# Fitting a nanobody to a monooxygenase family protein

How can a binder cover greasy side chains while satisfying the charged and polar groups among them? That is the problem posed by this site on an antibiotic biosynthesis monooxygenase family protein from uncultured Cohaesibacter sp., where helices and strands set aromatic rings and leucines beside arginines and lysines.

Target sequence: MKRRMKRARSKTPGRPASRHSVKQNGDKTMYVAMNRFLVKKGFEEAFESIWANRESKLTDMDGFLHFDLLKGDETEDGYVLYASHAIWRDEDSFTGWTKSAQFRESHARVKPTVEYKGRPNLELFTAVEGLSIKNWDA

Starting nanobody sequence: DVQLVESGGGVVQPGGSLRLSCVASGYLFVLFDFGWYRQAPGKEREKVAHISYWGITEYADSAKGRFTISRDESKNTVYLQMNSLRPEDTAAYYCRADFQAKGLDYWGQGTLVTVSS

Predicted complex (target, then binder):
Amino acid sequence: MKRRMKRARSKTPGRPASRHSVKQNGDKTMYVAMNRFLVKKGFEEAFESIWANRESKLTDMDGFLHFDLLKGDETEDGYVLYASHAIWRDEDSFTGWTKSAQFRESHARVKPTVEYKGRPNLELFTAVEGLSIKNWDA
Amino acid sequence: DVQLVESGGGVVQPGGSLRLSCVASGYLFVLFDFGWYRQAPGKEREKVAHISYWGITEYADSAKGRFTISRDESKNTVYLQMNSLRPEDTAAYYCRADFQAKGLDYWGQGTLVTVSS
Repeated sequence: MKRRMKRARSKTPGRPASRHSVKQNGDKTMYVAMNRFLVKKGFEEAFESIWANRESKLTDMDGFLHFDLLKGDETEDGYVLYASHAIWRDEDSFTGWTKSAQFRESHARVKPTVEYKGRPNLELFTAVEGLSIKNWDA
Repeated sequence: DVQLVESGGGVVQPGGSLRLSCVASGYLFVLFDFGWYRQAPGKEREKVAHISYWGITEYADSAKGRFTISRDESKNTVYLQMNSLRPEDTAAYYCRADFQAKGLDYWGQGTLVTVSS
């Protein structure tokens, strides 16, 4: 008996980086928003505190999937790499978040003083169709 | 579309102060970086101050210690507080908004600042 799972939606690819044909549920791909920060050594606690207590605002949003604040290695010139990393079901879900009152409220808060090297840019990505691999329960 | 409207320019004596405002239309204000640029007659337009969507500020050497850029998310407004003004600060001042991830870049029409006795 051949696997039924491979034929359910096999003819409808997800959304690729190029324009795709309009398809129903198979056209959407995960959408990722990232910010990268270089935080001066000694400011880690202040910086990390900016992200505390945000879970309730994001989990209310349609299509929000996952958020991590990622901490990297210290650079030779005394900065710690950080990245915010948010995963959305699709681009429309991210766009809905950016139009929400919750988004505006979260970005209006006063932040503690932190010393940075340079400035972050918001980076936005669409997952490449067929190249996502999931194994969260391993 | 985003539209930017500057205001607050005028004539002021040396040593005086002015506060420029840039009101942005649109829902994406909080994702934009903003800058103030100026252009004096016969000179190239130059960056004066910049504020990222995260609130990180940068200043030209000529502005450090005298000018402060800030943003107010509730009013969709970016400010340039200019103190200790000098005759060489005389220029048209322009607000710029950019959102690099979407390739968006907007300029205002400018507001004139004249510093003279």

All structures and effects described here come from computation, not from experiment. Residues are numbered sequentially along each chain, without an antibody numbering scheme.

At the start, the binder's CDR1 loop lies against helical target residues, including F103 and H107. CDR2 reaches target N35, F37 and Y116, while CDR3 meets target L122 and L124 on a strand. Each mutant is compared with the working design, meaning the best one so far.

## CDR2 and its neighbor at position 30

After the changes V30→I and W54→N, does binding to the target go down?

Prediction: Yes, it falls sharply. Binder W54 sits among target F37, I50, W51, K111 and P120 and hydrogen-bonds to Y116, while binder V30 touches target F103 and H107. The mutant has no reliable pose. Asparagine is probably too small and polar for the tryptophan's pocket, though V30→I may contribute.

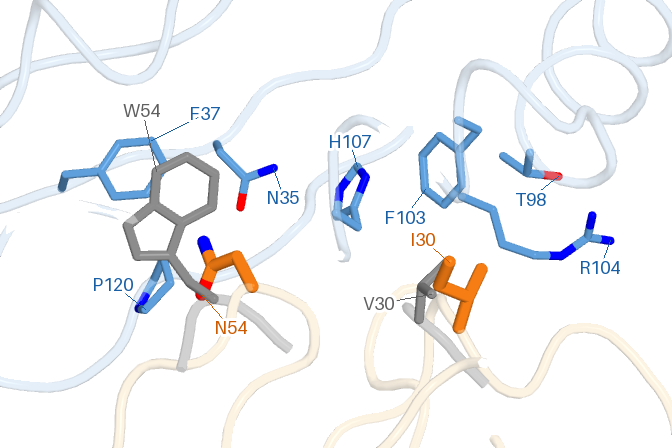
W54→N and V30→I near target F37, F103 and H107, with old side chains gray, new ones orange and target residues blue. Only one of the repeated predictions is pictured each time, with dashes for its possible hydrogen bonds; the description keeps to bonds found in a majority of the models.

How do Y53→K and I56→K affect binding?

Prediction: They erode it severely. Binder Y53 hydrogen-bonds to target N35, and binder I56 leans on target Y116 and R119. The mutant cannot be placed with confidence, perhaps because it brings positive charges toward that arginine.

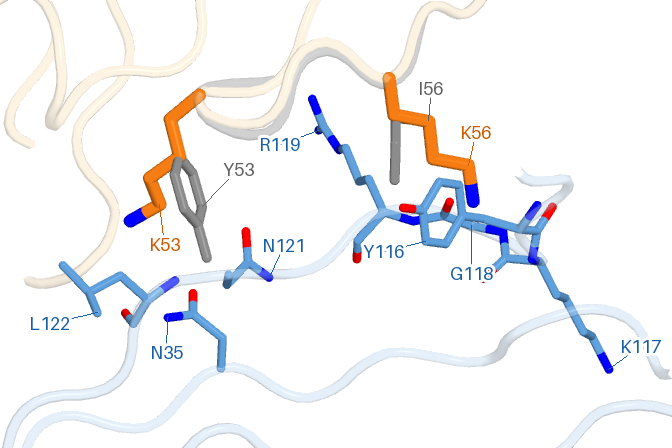
Y53→K and I56→K laid onto the earlier design's pose, near target N35, Y116 and R119.

Does the W54→F, I56→F mutant bind better or worse than the working design?

Prediction: Worse; binding drops. Binder F54 still meets target F37 and W51 but loses I50, K111 and the hydrogen bond to Y116. Binder F56 adds contact with target G118 and P120, apparently too little to compensate.

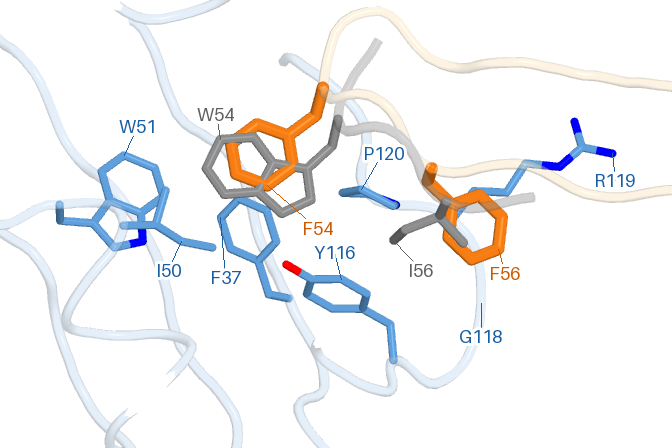
W54→F and I56→F among target F37, W51, Y116 and P120.

With V30→P and Y53→H, does binding go down?

Prediction: No, it goes up instead. Binder P30 keeps target F103 and H107 and adds R104. Binder H53 preserves the hydrogen bond to target N35 and also touches N121. Proline may steady the loop, but either change could be responsible. Both enter the working design.

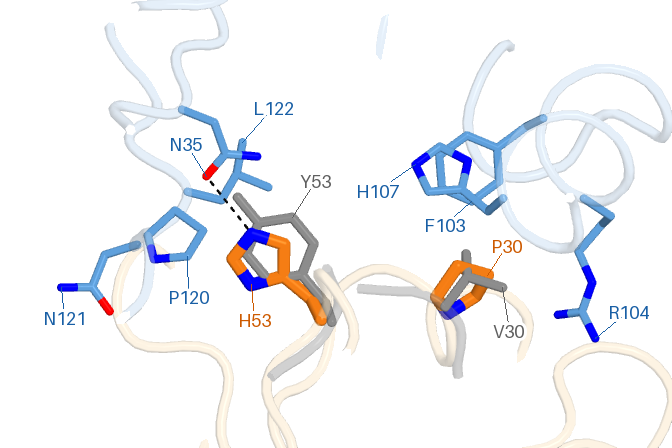
Y53→H and V30→P with target N35, F103, R104 and N121.

## CDR1 along the helical face

What do Y27→D and L31→Y do to binding?

Prediction: They weaken it. Binder D27 gains a salt bridge to target K99 but gives up T98, while binder Y31 adds target F94 and T98. The pose shifts, and binder P30 leaves target R104 and H107, suggesting that the new contacts come at the expense of the loop's fit.

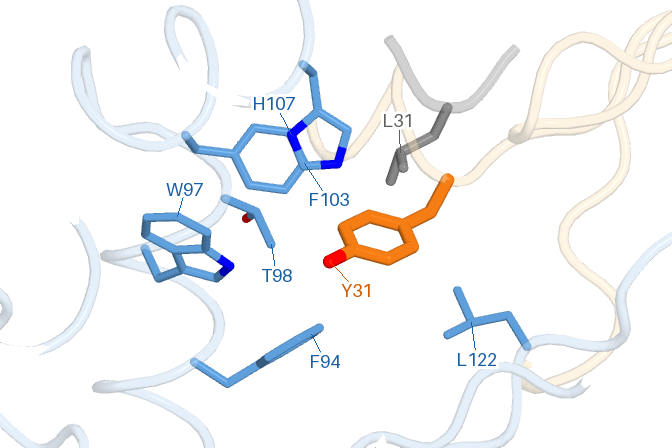
L31→Y beside target F94, T98, F103 and L122.

If you order the L28→F, F99→Y mutant, should you expect better or worse binding?

Prediction: Worse; binding declines. Binder residue 28 moves from target T98 to T95, and binder residue 99 keeps target L122 but loses L124. Binder P30 again parts from target R104 and H107. A new salt bridge from binder E58 to target R119 does not appear to make up the difference.

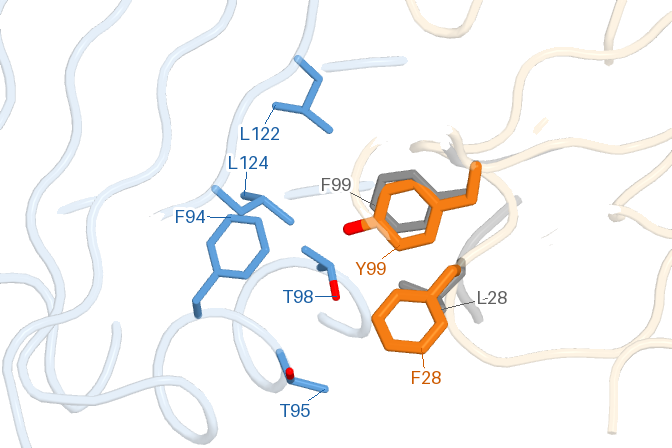
F99→Y and L28→F near target T95, T98, L122 and L124.

Does binding fall after Y27→I and I56→Y?

Prediction: Yes, it falls. Binder I27 loses the tyrosine's contacts with target T98 and K99, and binder P30 slips off target R104 and H107. Binder Y56 spreads onto target G118 and P120, so broader contact at one position is no guarantee of a gain.

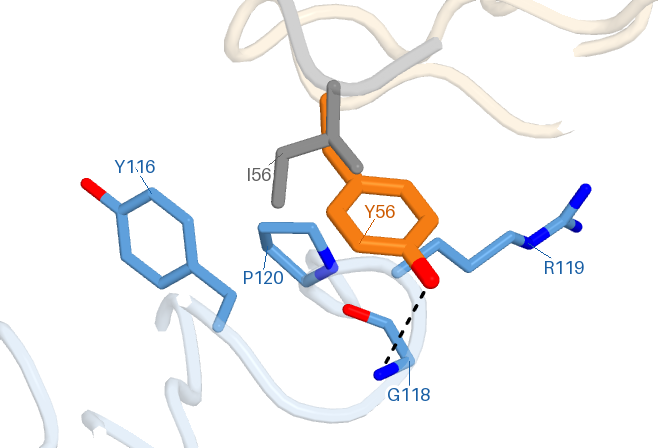
I56→Y against target Y116, G118, R119 and P120.

Briefly, how do Y27→L and H50→P alter binding?

Prediction: They boost it. Neither new residue keeps a steady hold on the target, and the hydrogen bond from binder H50 to target R119 disappears. Elsewhere, binder L31 gains target F94 and binder D33 settles against target R119, while binder P30 loses target R104 and H107. The contacts do not readily explain the gain. Both changes carry forward.

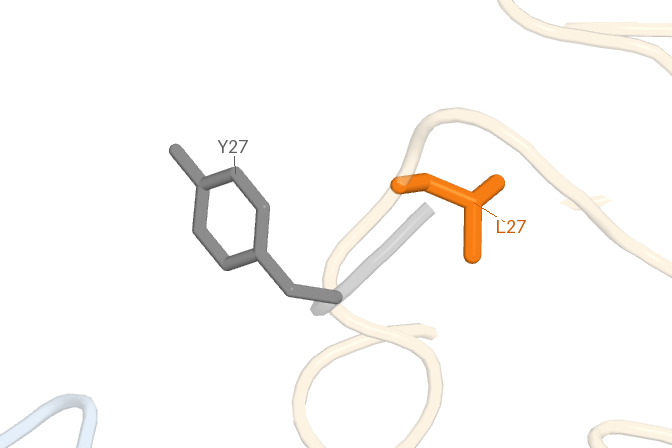
Y27→L with the old binder laid onto the new pose and no target residue close enough to draw.

## The loops facing the target's strands

Is the L31→W, H53→N mutant a better or worse binder than the working design?

Prediction: Much worse. Binder L31 lies between target F94 and L122, and binder H53 hydrogen-bonds to target N35. No dependable pose emerges for the mutant. Tryptophan may crowd the interface, or asparagine may be a poor substitute for the histidine ring.

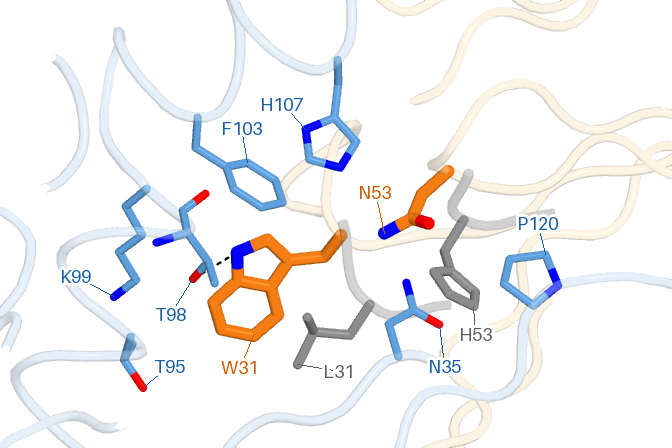
L31→W and H53→N near target N35, T98, F103 and P120.

After I56→F and A101→K, does binding go down?

Prediction: Yes, steeply. Binder I56 rests on target Y116 and P120, and binder A101 touches target E123. Lysine might seem a natural partner for that glutamate, but the modelled complex is too uncertain to show a pairing or explain the loss.

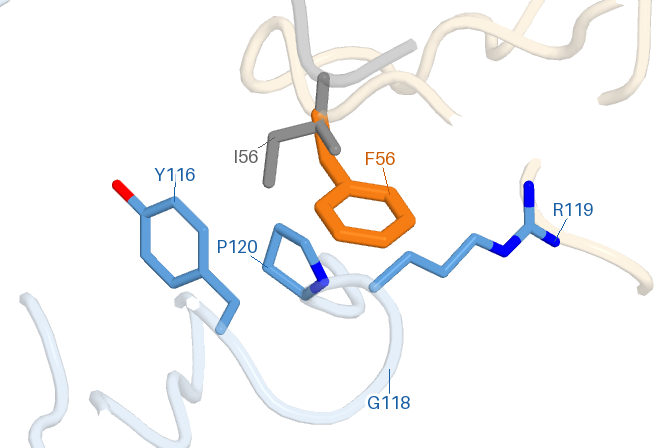
I56→F beside target Y116, G118, R119 and P120.

What happens to binding with W54→Y and I56→T?

Prediction: It erodes badly. Both original binder residues contact target Y116 and P120, and the mutant finds no convincing placement. Smaller, more polar side chains plausibly leave this largely hydrophobic patch underfilled.

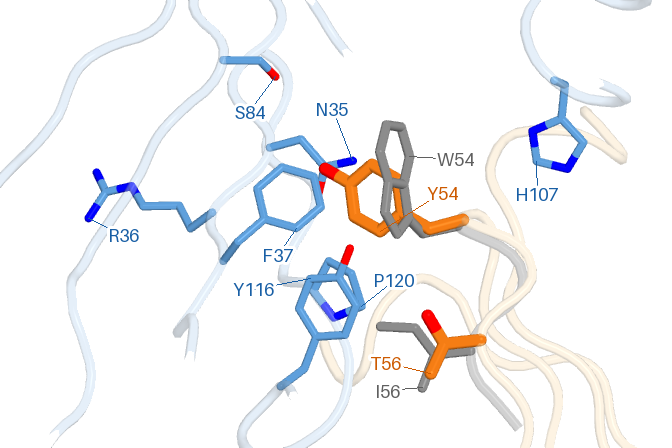
W54→Y and I56→T laid onto the earlier design's pose, near target F37, Y116 and P120.

Would the H53→Y, I56→L mutant bind better or worse?

Prediction: Worse; binding drops. Binder Y53 retains the hydrogen bond to target N35, and binder L56 touches the same residues as isoleucine. Binder D33 fits less closely against target R119, but the contacts offer no clear cause.

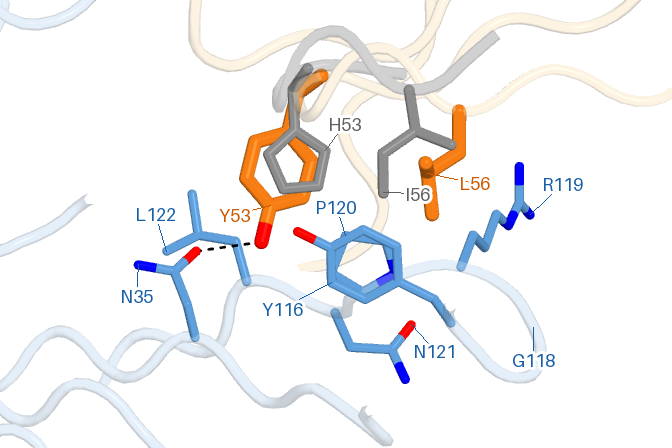
H53→Y and I56→L with target N35, Y116, P120 and L122.

## CDR3 and the neighboring loops

Do L27→Y and A101→P lower binding?

Prediction: No, they raise it. The restored binder Y27 reaches target T95, T98 and K99, where leucine makes no lasting contact. Binder residue 101 trades target E123 for L122 and L124, a plausible match for proline's nonpolar ring. Binder P30 also regains target R104 and H107. Both changes join the working design.

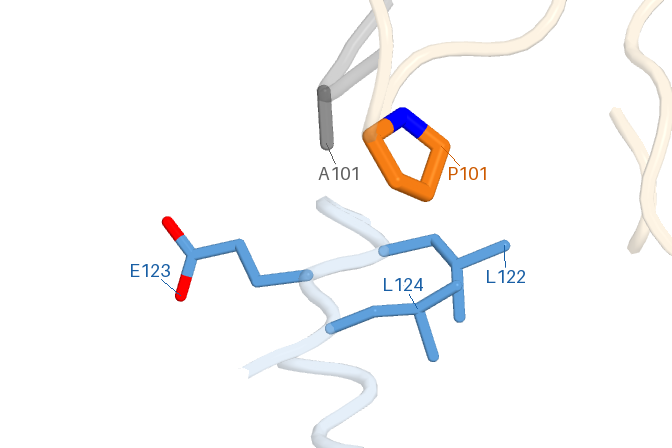
A101→P near target L122, E123 and L124, with the old binder laid onto the new pose.

How does binding respond to W54→L and Q100→R?

Prediction: It weakens greatly. Binder L54 retains only target F37 and P120 from the tryptophan's pocket. Binder Q100 hydrogen-bonds to the backbone of target P120 and L122, whereas arginine loses those bonds and puts a like charge near target R119. Either change could be costly.

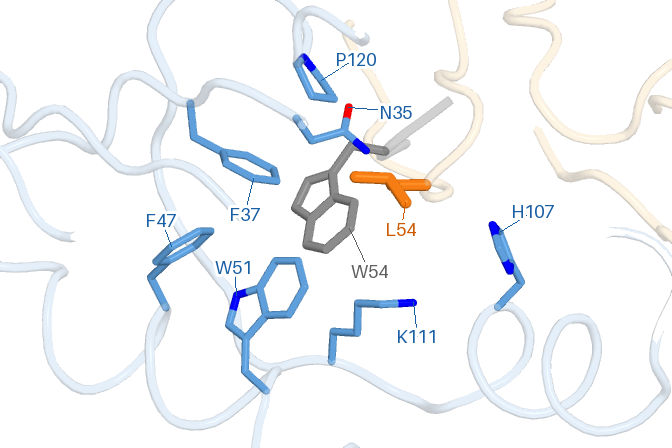
W54→L among target F37, W51, K111 and P120.

Suppose you order the F29→E, S52→N mutant: is binding better or worse?

Prediction: Far worse. Binder F29 only grazes target R104, while its replacement hydrogen-bonds to target T98. Binder N52 keeps target R119 and adds P120. However, binder Y27 and L28 both lose target T98, so the phenylalanine may matter for shaping CDR1.

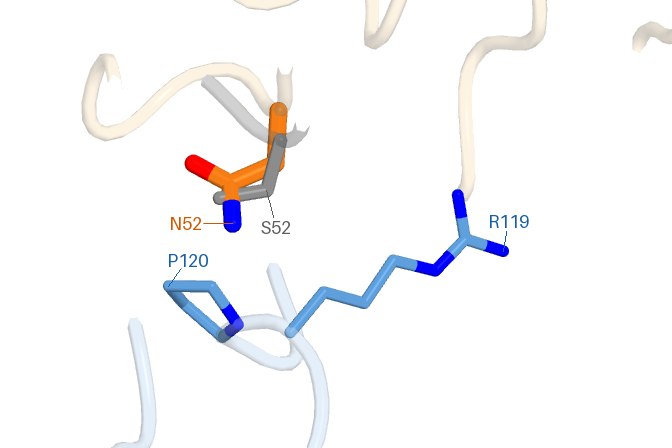
S52→N beside target R119 and P120.

Following L28→I and L31→F, does binding decrease?

Prediction: Yes, by a wide margin. Binder I28 loses target T98, while binder F31 adds target F94 and T98. As in the L31→Y mutant, binder P30 comes away from target R104 and H107, hinting that an aromatic ring at binder position 31 displaces the loop.

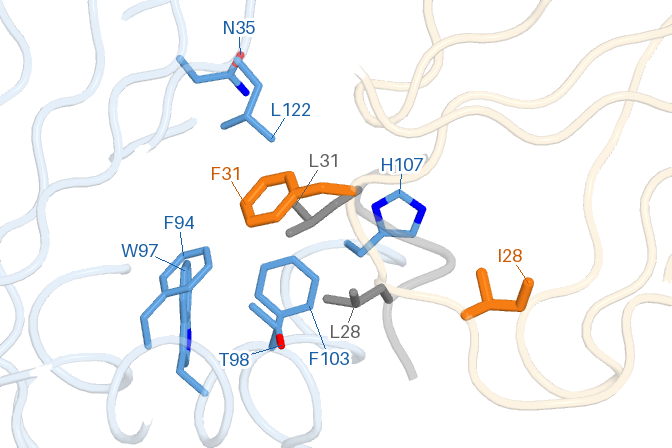
L31→F and L28→I near target F94, T98, F103 and L122.

In short, what do P30→M and Q100→I do to binding?

Prediction: They erode it heavily. Binder M30 touches the same target residues as proline, but binder I100 loses the glutamine's hydrogen bonds and has no stable contact. That loss is a likely cause, although removing proline may also loosen CDR1.

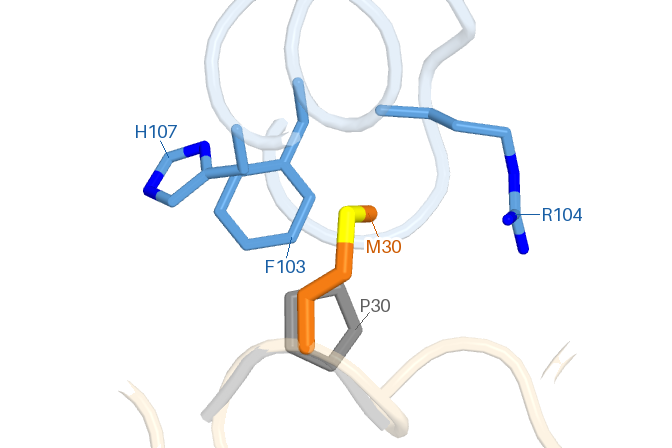
P30→M against target F103, R104 and H107.

Does the W54→Y, Q100→F mutant bind better or worse than the working design?

Prediction: Much worse; binding plunges. Binder Y54 touches target N35, F37 and W51 but loses the rest of the pocket, including the bond to Y116. Binder F100 meets target N121 without replacing the glutamine's hydrogen bonds. These rings seem unable to stand in for well-placed polar groups.

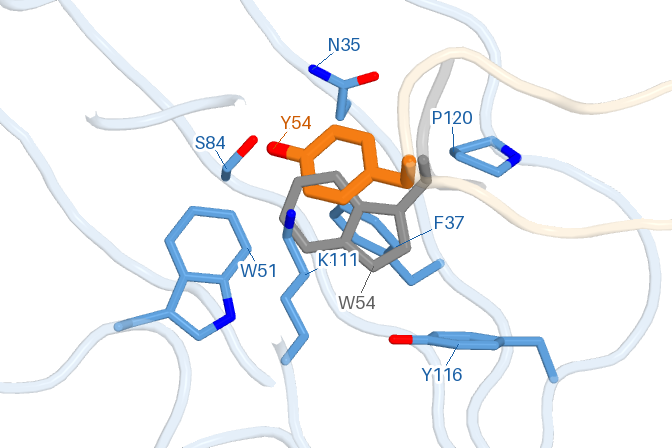
W54→Y among target N35, F37, W51 and Y116.

## The whole interface

The best design carries V30→P, H50→P, Y53→H and A101→P, with position 27 back at tyrosine. It is predicted to bind far better than the starting nanobody.

Final sequence: DVQLVESGGGVVQPGGSLRLSCVASGYLFPLFDFGWYRQAPGKEREKVAPISHWGITEYADSAKGRFTISRDESKNTVYLQMNSLRPEDTAAYYCRADFQPKGLDYWGQGTLVTVSS

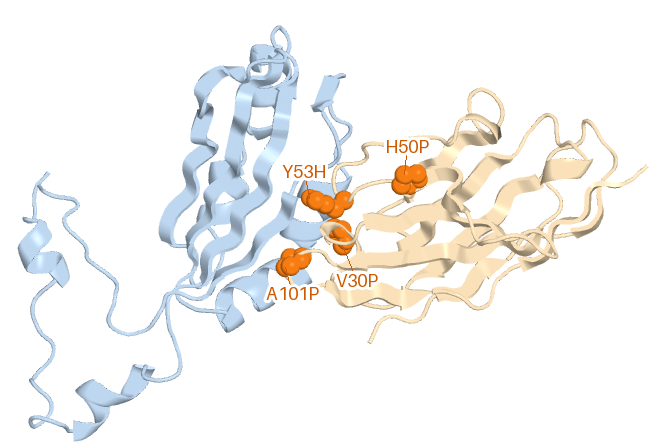
The final complex, with the target pale blue, the binder pale orange and side chains that differ from the start as orange spheres.

What does this target want from a binder? Because the changes come in pairs, preferences at single positions are inferences. In CDR2, the predictions favor tryptophan at 54, large enough to fill the pocket around target F37 and W51 while hydrogen-bonding to Y116. They favor histidine at binder position 53, bonded to target N35, and isoleucine at binder position 56, resting on target Y116 and P120.

In CDR3, they favor glutamine at 100 to bond with the target backbone and a compact proline at 101 against the target's leucines. In CDR1, binder Y27, P30 and a modestly sized L31 cover the helical face. Acidic binder residues D33 and D98 pair with target R119, and the framework's E73 and N76 hydrogen-bond to target R104. Binder P50 has no evident contact role.

The predictions argue against shrinking binder W54, replacing I56 or Q100, putting an aromatic ring at position 31, or bringing positive charge near target R119. They favor judging the whole interface, since a new contact in one place often accompanies losses in another.